# Designing a nanobody against a Poribacteria clan AA aspartic protease

The target is a clan AA aspartic protease from a Poribacteria bacterium, possibly a single domain of it: MWNTIMITGKIRDERVAIIEIEVLGLNQRAKIEATVDTGFTGYLTLPEFLIDYLSLPQIGTRHTIIAHGSAVLLELYLAKVIWHGKERDIEILQTDKQPLIGMSLLRGSRLKDPELLEIGLCQD

The starting nanobody, numbered sequentially like the target rather than by an antibody scheme: QVQLVESGGGLVQAGGSLRLSCAASGSSSTFRYSGWYRQAPGKQRELVAAIFSDGRLNYADSVKGRFTLSRDNAKNTVYLQMNSLKPEDTAVYYCNVIDTKQYWGQGTQVTVSS

Predicted complex (target, then binder):
Amino acid sequence: MWNTIMITGKIRDERVAIIEIEVLGLNQRAKIEATVDTGFTGYLTLPEFLIDYLSLPQIGTRHTIIAHGSAVLLELYLAKVIWHGKERDIEILQTDKQPLIGMSLLRGSRLKDPELLEIGLCQD
Amino acid sequence: QVQLVESGGGLVQAGGSLRLSCAASGSSSTFRYSGWYRQAPGKQRELVAAIFSDGRLNYADSVKGRFTLSRDNAKNTVYLQMNSLKPEDTAVYYCNVIDTKQYWGQGTQVTVSS
Repeated sequence: MWNTIMITGKIRDERVAIIEIEVLGLNQRAKIEATVDTGFTGYLTLPEFLIDYLSLPQIGTRHTIIAHGSAVLLELYLAKVIWHGKERDIEILQTDKQPLIGMSLLRGSRLKDPELLEIGLCQD
Repeated sequence: QVQLVESGGGLVQAGGSLRLSCAASGSSSTFRYSGWYRQAPGKQRELVAAIFSDGRLNYADSVKGRFTLSRDNAKNTVYLQMNSLKPEDTAVYYCNVIDTKQYWGQGTQVTVSS
């Protein structure tokens, strides 16, 4: 367990967990800050300008339920991220809001130090 | 150059089943992402089901429990088993695969009658 590559971040305003994540497109890469949102079941959301900068290929759309129960159709993209030191293909949901990390990306990780926001792999 | 051949579409009564196939030629490697999309008249193309190279599956909520995506890596083929079909499933179904480029099939029509 001690050989697990740790992901670290920060807690802003005692309520908001923020981590830096590296996202790889076809020819470009970017390190971005994303807010951890356990209510988001997907992988990662990105705004249009980052999707365009990274030249992410569109892989479809998804009907998504937003805060007051309305369904909207949001665009999906494919990207690679560096997660626990390894490349991982994930779906990107396009929004016009700040980036969010969701439960699909957090699966298989655990919070090791809540005050320092250290996230490690759960291994057997 | 990758080429995709979709097959298995057609006309079926509600409650029936169809199996779509998408065979890729021109590549022997596993794709990063393979899947099925559909587009009904006057609507945007939407994801139906997809699989990542590591086996993770993604289904649209409207098809969960009724559709099953599977993959045969030896044949570079993905399959979509569609059960309990509804008129709302009527659309052109497109295969999509991604490696260093994104490739789309020409589409196969699925029509579900009442």

All structures and effects on binding described here are computed predictions that have not been tested experimentally.

## Candidate 1

Problem: The starting nanobody is the current lead. What happens with R56K in CDR2 and I98F in CDR3?

Solution: The candidate ranks far lower, with no reliable binding pose. In the lead, R56 hydrogen-bonds to target Y43 and the backbone of D89, while I98 rests against target P57, I59 and L78. Lysine may not reproduce those bonds, or phenylalanine may crowd the hydrophobic patch.

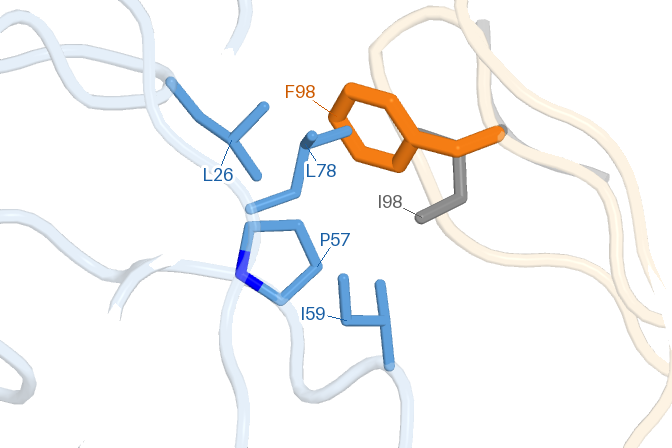
I98F is overlaid on the earlier pose near target P57, I59 and L78, with the old side chain gray, the new one orange and target residues blue. The close-ups each come from a single predicted structure, whose polar contacts are dashed; the description keeps to bonds found in a majority of the models.

## Candidate 2

Problem: How does the nanobody fare with Y33E in CDR1 and N58W in CDR2?

Solution: Predicted affinity is much lower, and the pose is uncertain. The lead's Y33 covers target I59 and L78 and hydrogen-bonds to E91, and its N58 bonds to target R62 and E91. Glutamate would bring negative charge to a greasy, acid-bordered surface, while tryptophan would add bulk at a polar site. Either could be responsible.

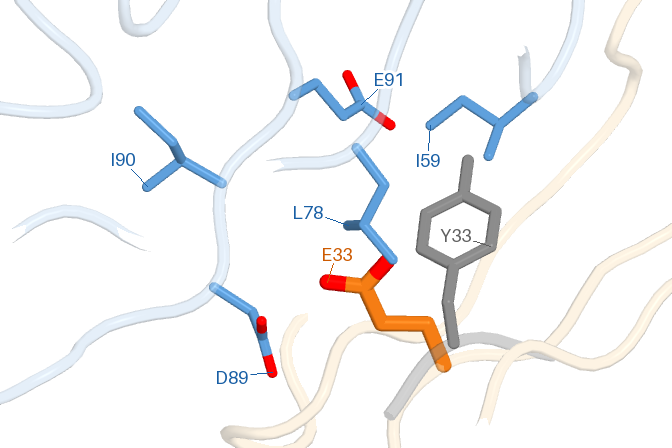
Y33E is overlaid on the earlier pose near target I59, L78 and E91.

## Candidate 3

Problem: What follows from R32K and Y33M, neighbors in CDR1?

Solution: This pair ranks far lower and yields no trustworthy pose. The lead's R32 lies along target L78 and K80 and forms a salt bridge with D89. Lysine keeps the charge but lacks arginine's flat, branched tip, and methionine lacks the ring that Y33 lays on target I59 and L78. Matching charge and hydrophobicity alone seems insufficient.

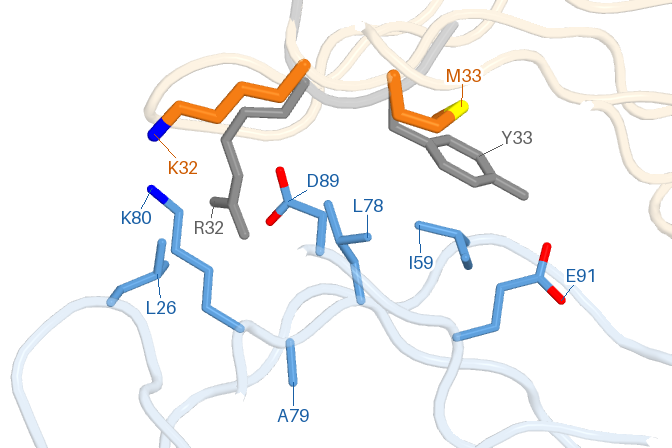
R32K and Y33M are overlaid on the earlier pose near target I59, L78, K80 and D89.

## Candidate 4

Problem: What is the effect of Y33F in CDR1 with K101G in CDR3?

Solution: The candidate ranks higher and becomes the current lead. F33 still covers target I59 and L78, so the lost hydroxyl bond to E91 appears dispensable. Position 101 makes no lasting contact before or after.

Nearby, binder F52 trades target D89 and I90 for I59, and binder S53 gains a hydrogen bond to target D89. Binder R56 settles against target Y43 and escapes the like charge of R88. These shifts may explain the gain, which cannot be assigned to one replacement.

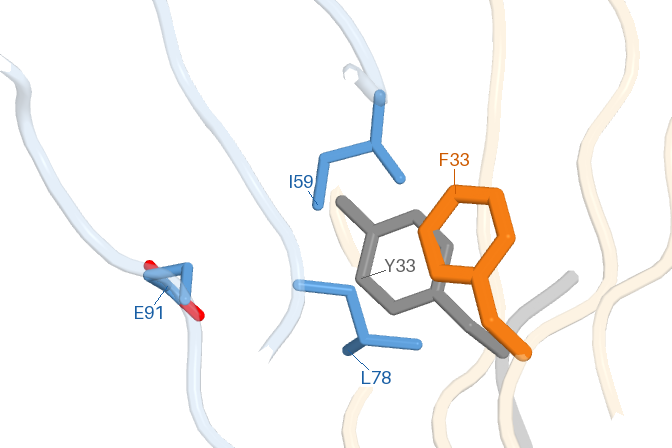
Y33F is shown with target I59, L78 and E91.

## Candidate 5

Problem: How do I98W and T100D, both in CDR3, compare with the current lead?

Solution: They rank far lower, leaving no dependable pose. The lead's I98 fits against target P57 and L78, and its T100 only grazes target L26. As with phenylalanine earlier, a large ring may not suit position 98, although the new charge at 100 could also matter.

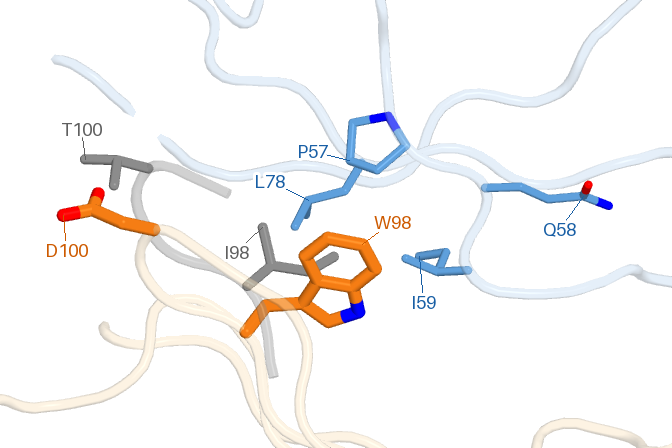
I98W and T100D are shown with target P57, Q58, I59 and L78.

## Candidate 6

Problem: What happens with F31P in CDR1 and D99Y in CDR3?

Solution: Predicted affinity is higher, and both replacements enter the current lead. Position 31 has no persistent target contact in either form, and Y99 loses the faint touch that D99 makes with target L26. The contacts do not explain the gain. Proline might stiffen CDR1, but that is conjecture.

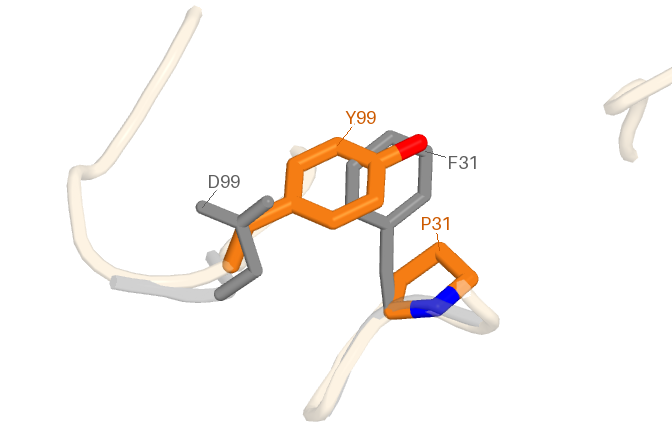
D99Y and F31P are shown, with no target residue close enough to draw.

## Candidate 7

Problem: Where does a candidate with R32T in CDR1 and R56P in CDR2 rank?

Solution: It ranks far lower, and its placement on the target is unresolved. Threonine cannot replace the salt bridge from binder R32 to target D89. Proline cannot supply the side-chain hydrogen bond from binder R56 to target Y43, and it may also distort the loop.

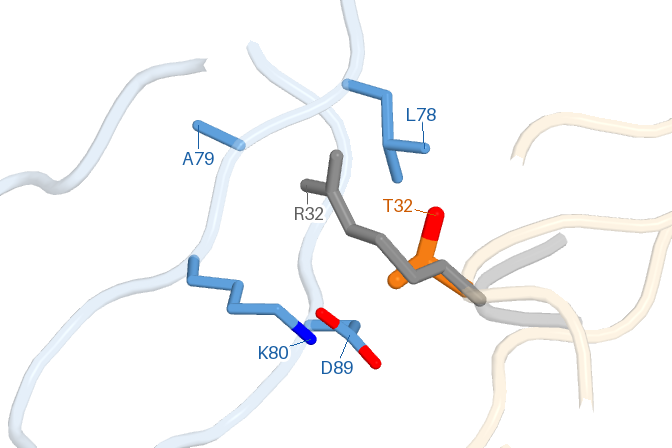
R32T is shown with target L78, A79, K80 and D89.

## Candidate 8

Problem: What do R56H and N58D do together in CDR2?

Solution: They rank higher and are carried forward in the current lead. H56 stays against target Y43 but hydrogen-bonds to E91 instead of Y43. Whereas the previous lead's N58 only brushes target R62 and E91, D58 forms a salt bridge with R62.

Binder D54 also gains a salt bridge with target R88, and binder F52 regains target I90. Better charge pairing plausibly outweighs having the acidic D58 close to target E91.

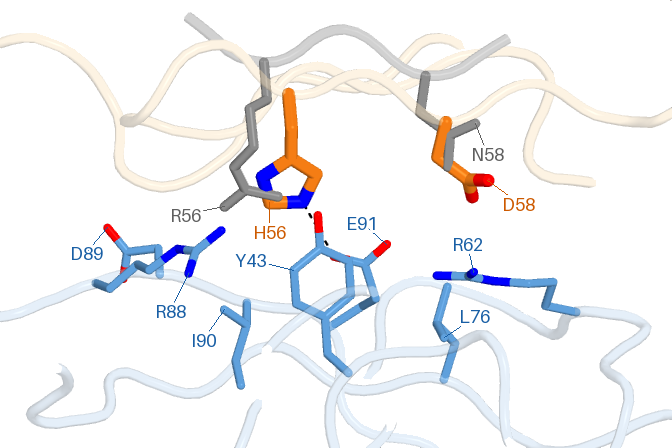
R56H and N58D are shown with target Y43, R62, R88 and E91.

## Candidate 9

Problem: What is the result of F33I in CDR1 with Q102H in CDR3?

Solution: Predicted affinity is far lower, and no convincing pose emerges. Isoleucine is hydrophobic but may not span target I59 and L78 as the lead's F33 does. Histidine may also fail to reproduce the hydrogen bond from binder Q102 to the backbone of target Q58.

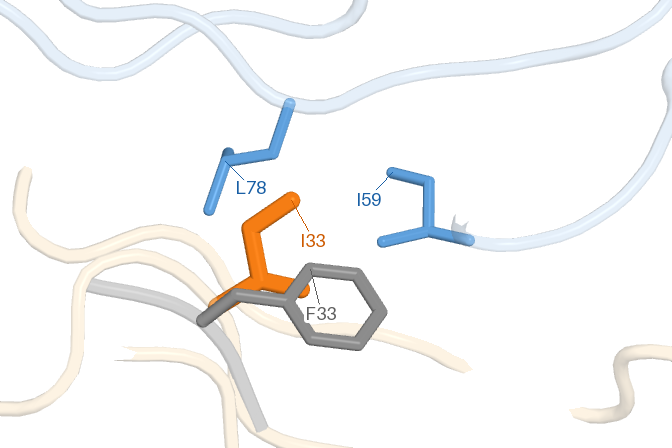
F33I is overlaid on the earlier pose beside target I59 and L78.

## Candidate 10

Problem: How does CDR2 respond to F52I and H56N?

Solution: The candidate ranks much lower. The lead's F52 contacts target I59, L78, I90 and E91, whereas I52 meets only the acidic D89 and E91. N56 hydrogen-bonds to target Y43 but gives up histidine's packing there and its bond to E91. The loss of hydrophobic coverage is a likely contributor.

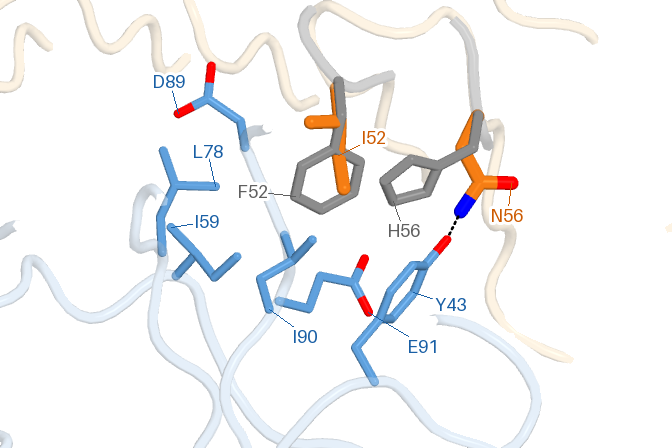
F52I and H56N are shown with target Y43, I59, L78, D89, I90 and E91.

## Candidate 11

Problem: What comes of R32I in CDR1 and S53G in CDR2?

Solution: The ranking is far lower, with no credible pose. In the lead, both positions engage target D89, R32 through a salt bridge and S53 through a hydrogen bond. Neither new residue has a polar side chain, so D89 probably loses both partners.

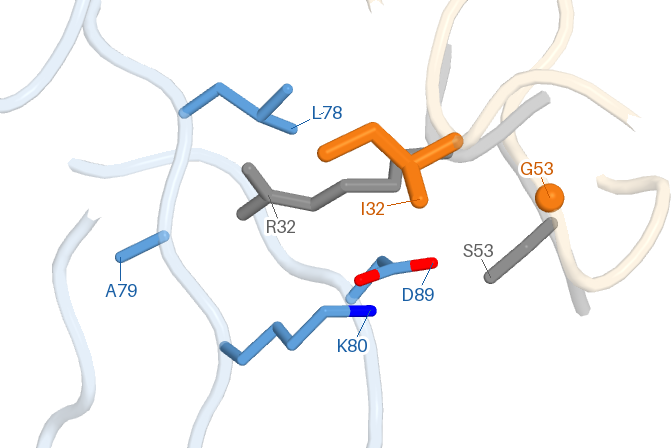
R32I and S53G are shown with target L78, K80 and D89.

## Candidate 12

Problem: How do S53A in CDR2 and T100F in CDR3 affect the nanobody?

Solution: Predicted affinity is much lower. Without serine's hydroxyl, A53 loses the hydrogen bond to target D89 and scarcely reaches it. F100, like T100, just skims target L26. The missing bond is the clearest explanation, although phenylalanine could have an indirect cost.

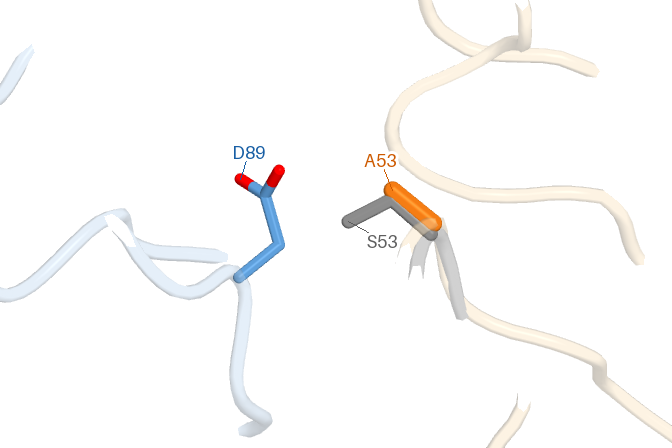
S53A is shown with target D89.

## Candidate 13

Problem: What happens when F33V in CDR1 accompanies H56F in CDR2?

Solution: The pair ranks far lower, and the pose cannot be trusted. Valine offers target I59 and L78 much less surface than the lead's F33. Phenylalanine at 56 retains a ring that could meet target Y43, but it cannot make histidine's hydrogen bond to E91.

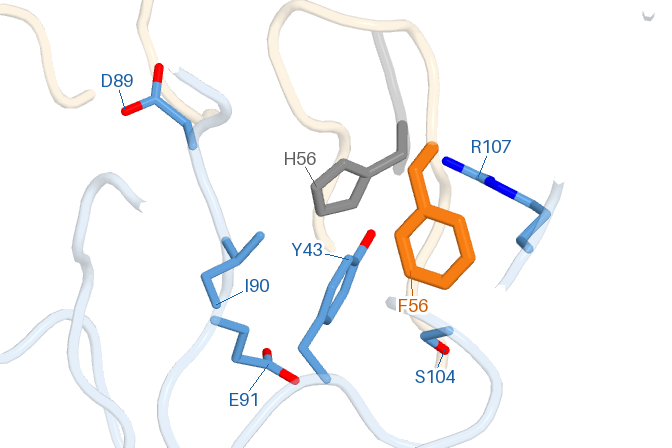
H56F is shown with target Y43, D89, I90 and E91.

## Candidate 14

Problem: How does F33I in CDR1 fare when paired with T100F in CDR3?

Solution: Far lower affinity is predicted, with no settled pose. The lead's F33 sits on target I59 and L78, while its T100 hardly meets target L26. T100F still allows a pose in candidate 12, whereas neither F33I candidate has a reliable one, which casts suspicion on the loss of the ring at 33.

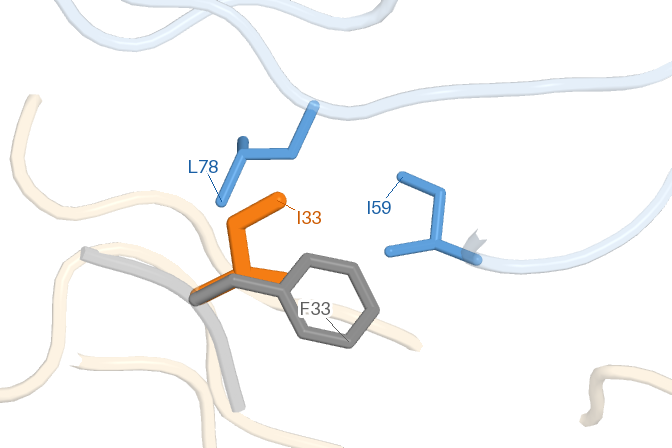
F33I is overlaid on the earlier pose next to target I59 and L78.

## Candidate 15

Problem: What is the outcome of R32I in CDR1 with T100A in CDR3?

Solution: This candidate ranks much lower and lacks a well-defined pose. Isoleucine might preserve some contact with target L78, but it cannot form a salt bridge with D89. Since binder T100 has only a glancing contact with target L26, losing the arginine is the likelier cause.

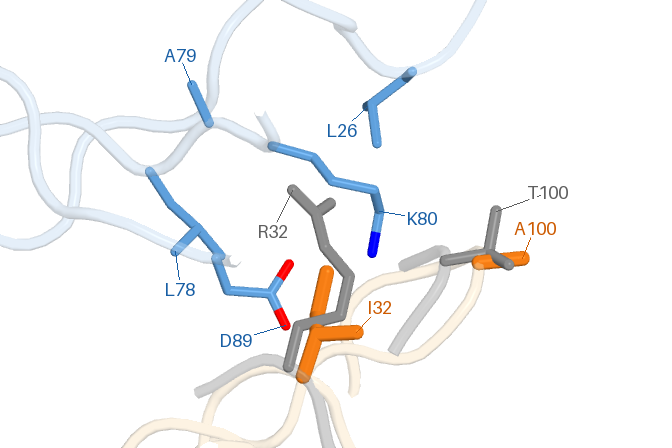
R32I and T100A are shown with target L26, L78, K80 and D89.

## Candidate 16

Problem: What follows from F52G in CDR2 and T100V in CDR3?

Solution: Predicted affinity is far lower, and the nanobody adopts a different pose. G52 retains none of phenylalanine's contacts with target I59, L78, I90 and E91. Position 100 now brushes target D89 instead of L26. The rearrangement suggests that binder F52 helps fix the orientation.

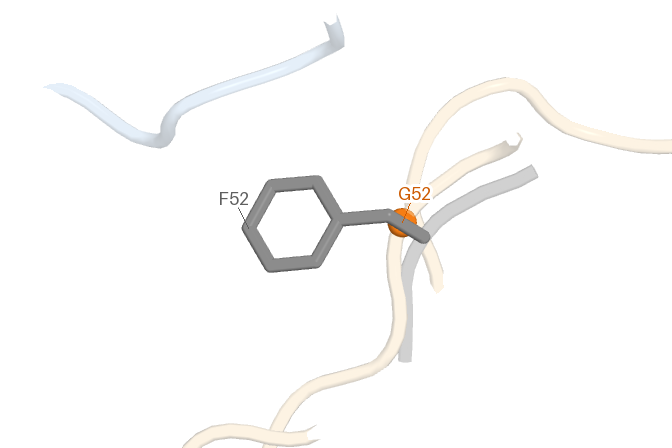
F52G is shown with the old binder overlaid on the new pose and no target residue close enough to draw.

## Candidate 17

Problem: Where do R32G in CDR1 and S53L in CDR2 place the candidate?

Solution: It ranks far lower, with no reliable placement on the target. Glycine removes the side chain that lies on target L78 and pairs with D89. Leucine puts hydrophobic bulk where binder S53 hydrogen-bonds to that same aspartate, probably leaving its charge poorly satisfied.

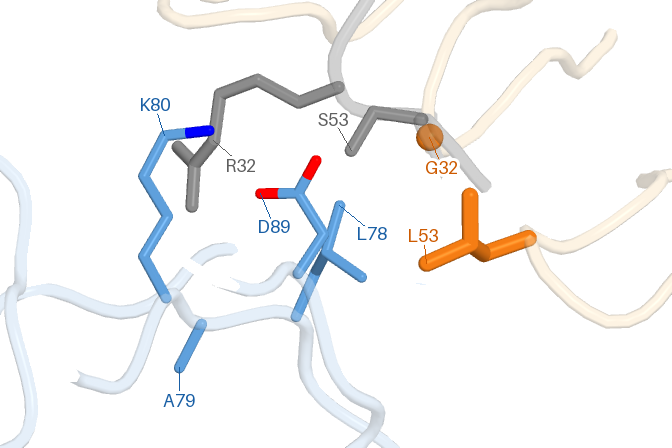
R32G and S53L are shown with target L78, K80 and D89.

## Candidate 18

Problem: What is the effect of H56M and D58Q in CDR2?

Solution: Predicted affinity is much lower. M56 still rests on target Y43 but loses the hydrogen bond to E91. Q58 bonds to target E91 and removes the like-charge clash, yet gives up the salt bridge with R62. The bridge from binder D54 to target R88 also disappears, and these lost charge pairs seem to outweigh the relief.

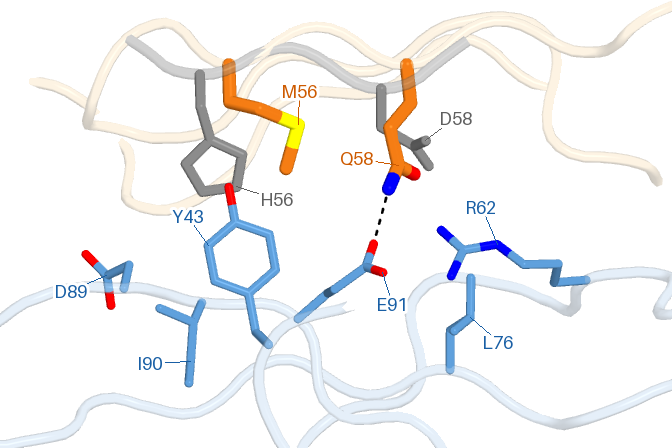
D58Q and H56M are shown with target Y43, R62 and E91.

## The final design

Candidate 8 is the best overall. It carries F31P, Y33F, R56H, N58D, D99Y and K101G, ranks far higher than the start, and has a confidently predicted interface.

Its sequence is: QVQLVESGGGLVQAGGSLRLSCAASGSSSTPRFSGWYRQAPGKQRELVAAIFSDGHLDYADSVKGRFTLSRDNAKNTVYLQMNSLKPEDTAVYYCNVIYTGQYWGQGTQVTVSS

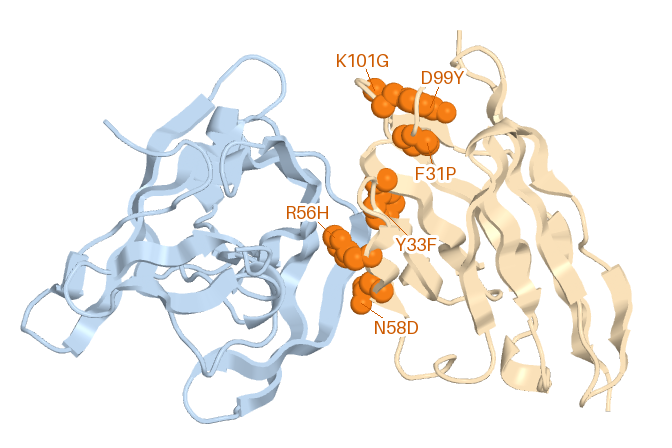
The final complex shows the target in pale blue, the binder in pale orange and side chains that differ from the start as orange spheres.

## What this target wants from a binder

The predictions favor aromatic rings over the hydrophobic strand residues I59 and L78 of the target, supplied by binder F33 and F52. The compact binder I98 covers target P57 and L78. Binder Q102 and the framework residue Y37 hydrogen-bond to the backbones of target Q58 and I59, respectively.

Around this patch, the predictions favor matched polar partners. Target D89 takes an arginine at binder position 32 and a serine hydroxyl at 53. Target R88 and R62 pair with binder aspartates at 54 and 58, while histidine at 56 both rests on target Y43 and bonds to E91.

Because replacements come in pairs, their individual effects remain inferences. With that caveat, the predictions favor designs that avoid nonaromatic residues at binder positions 33 and 52, large rings at 98, and the loss of R32, S53 or the CDR2 salt bridges.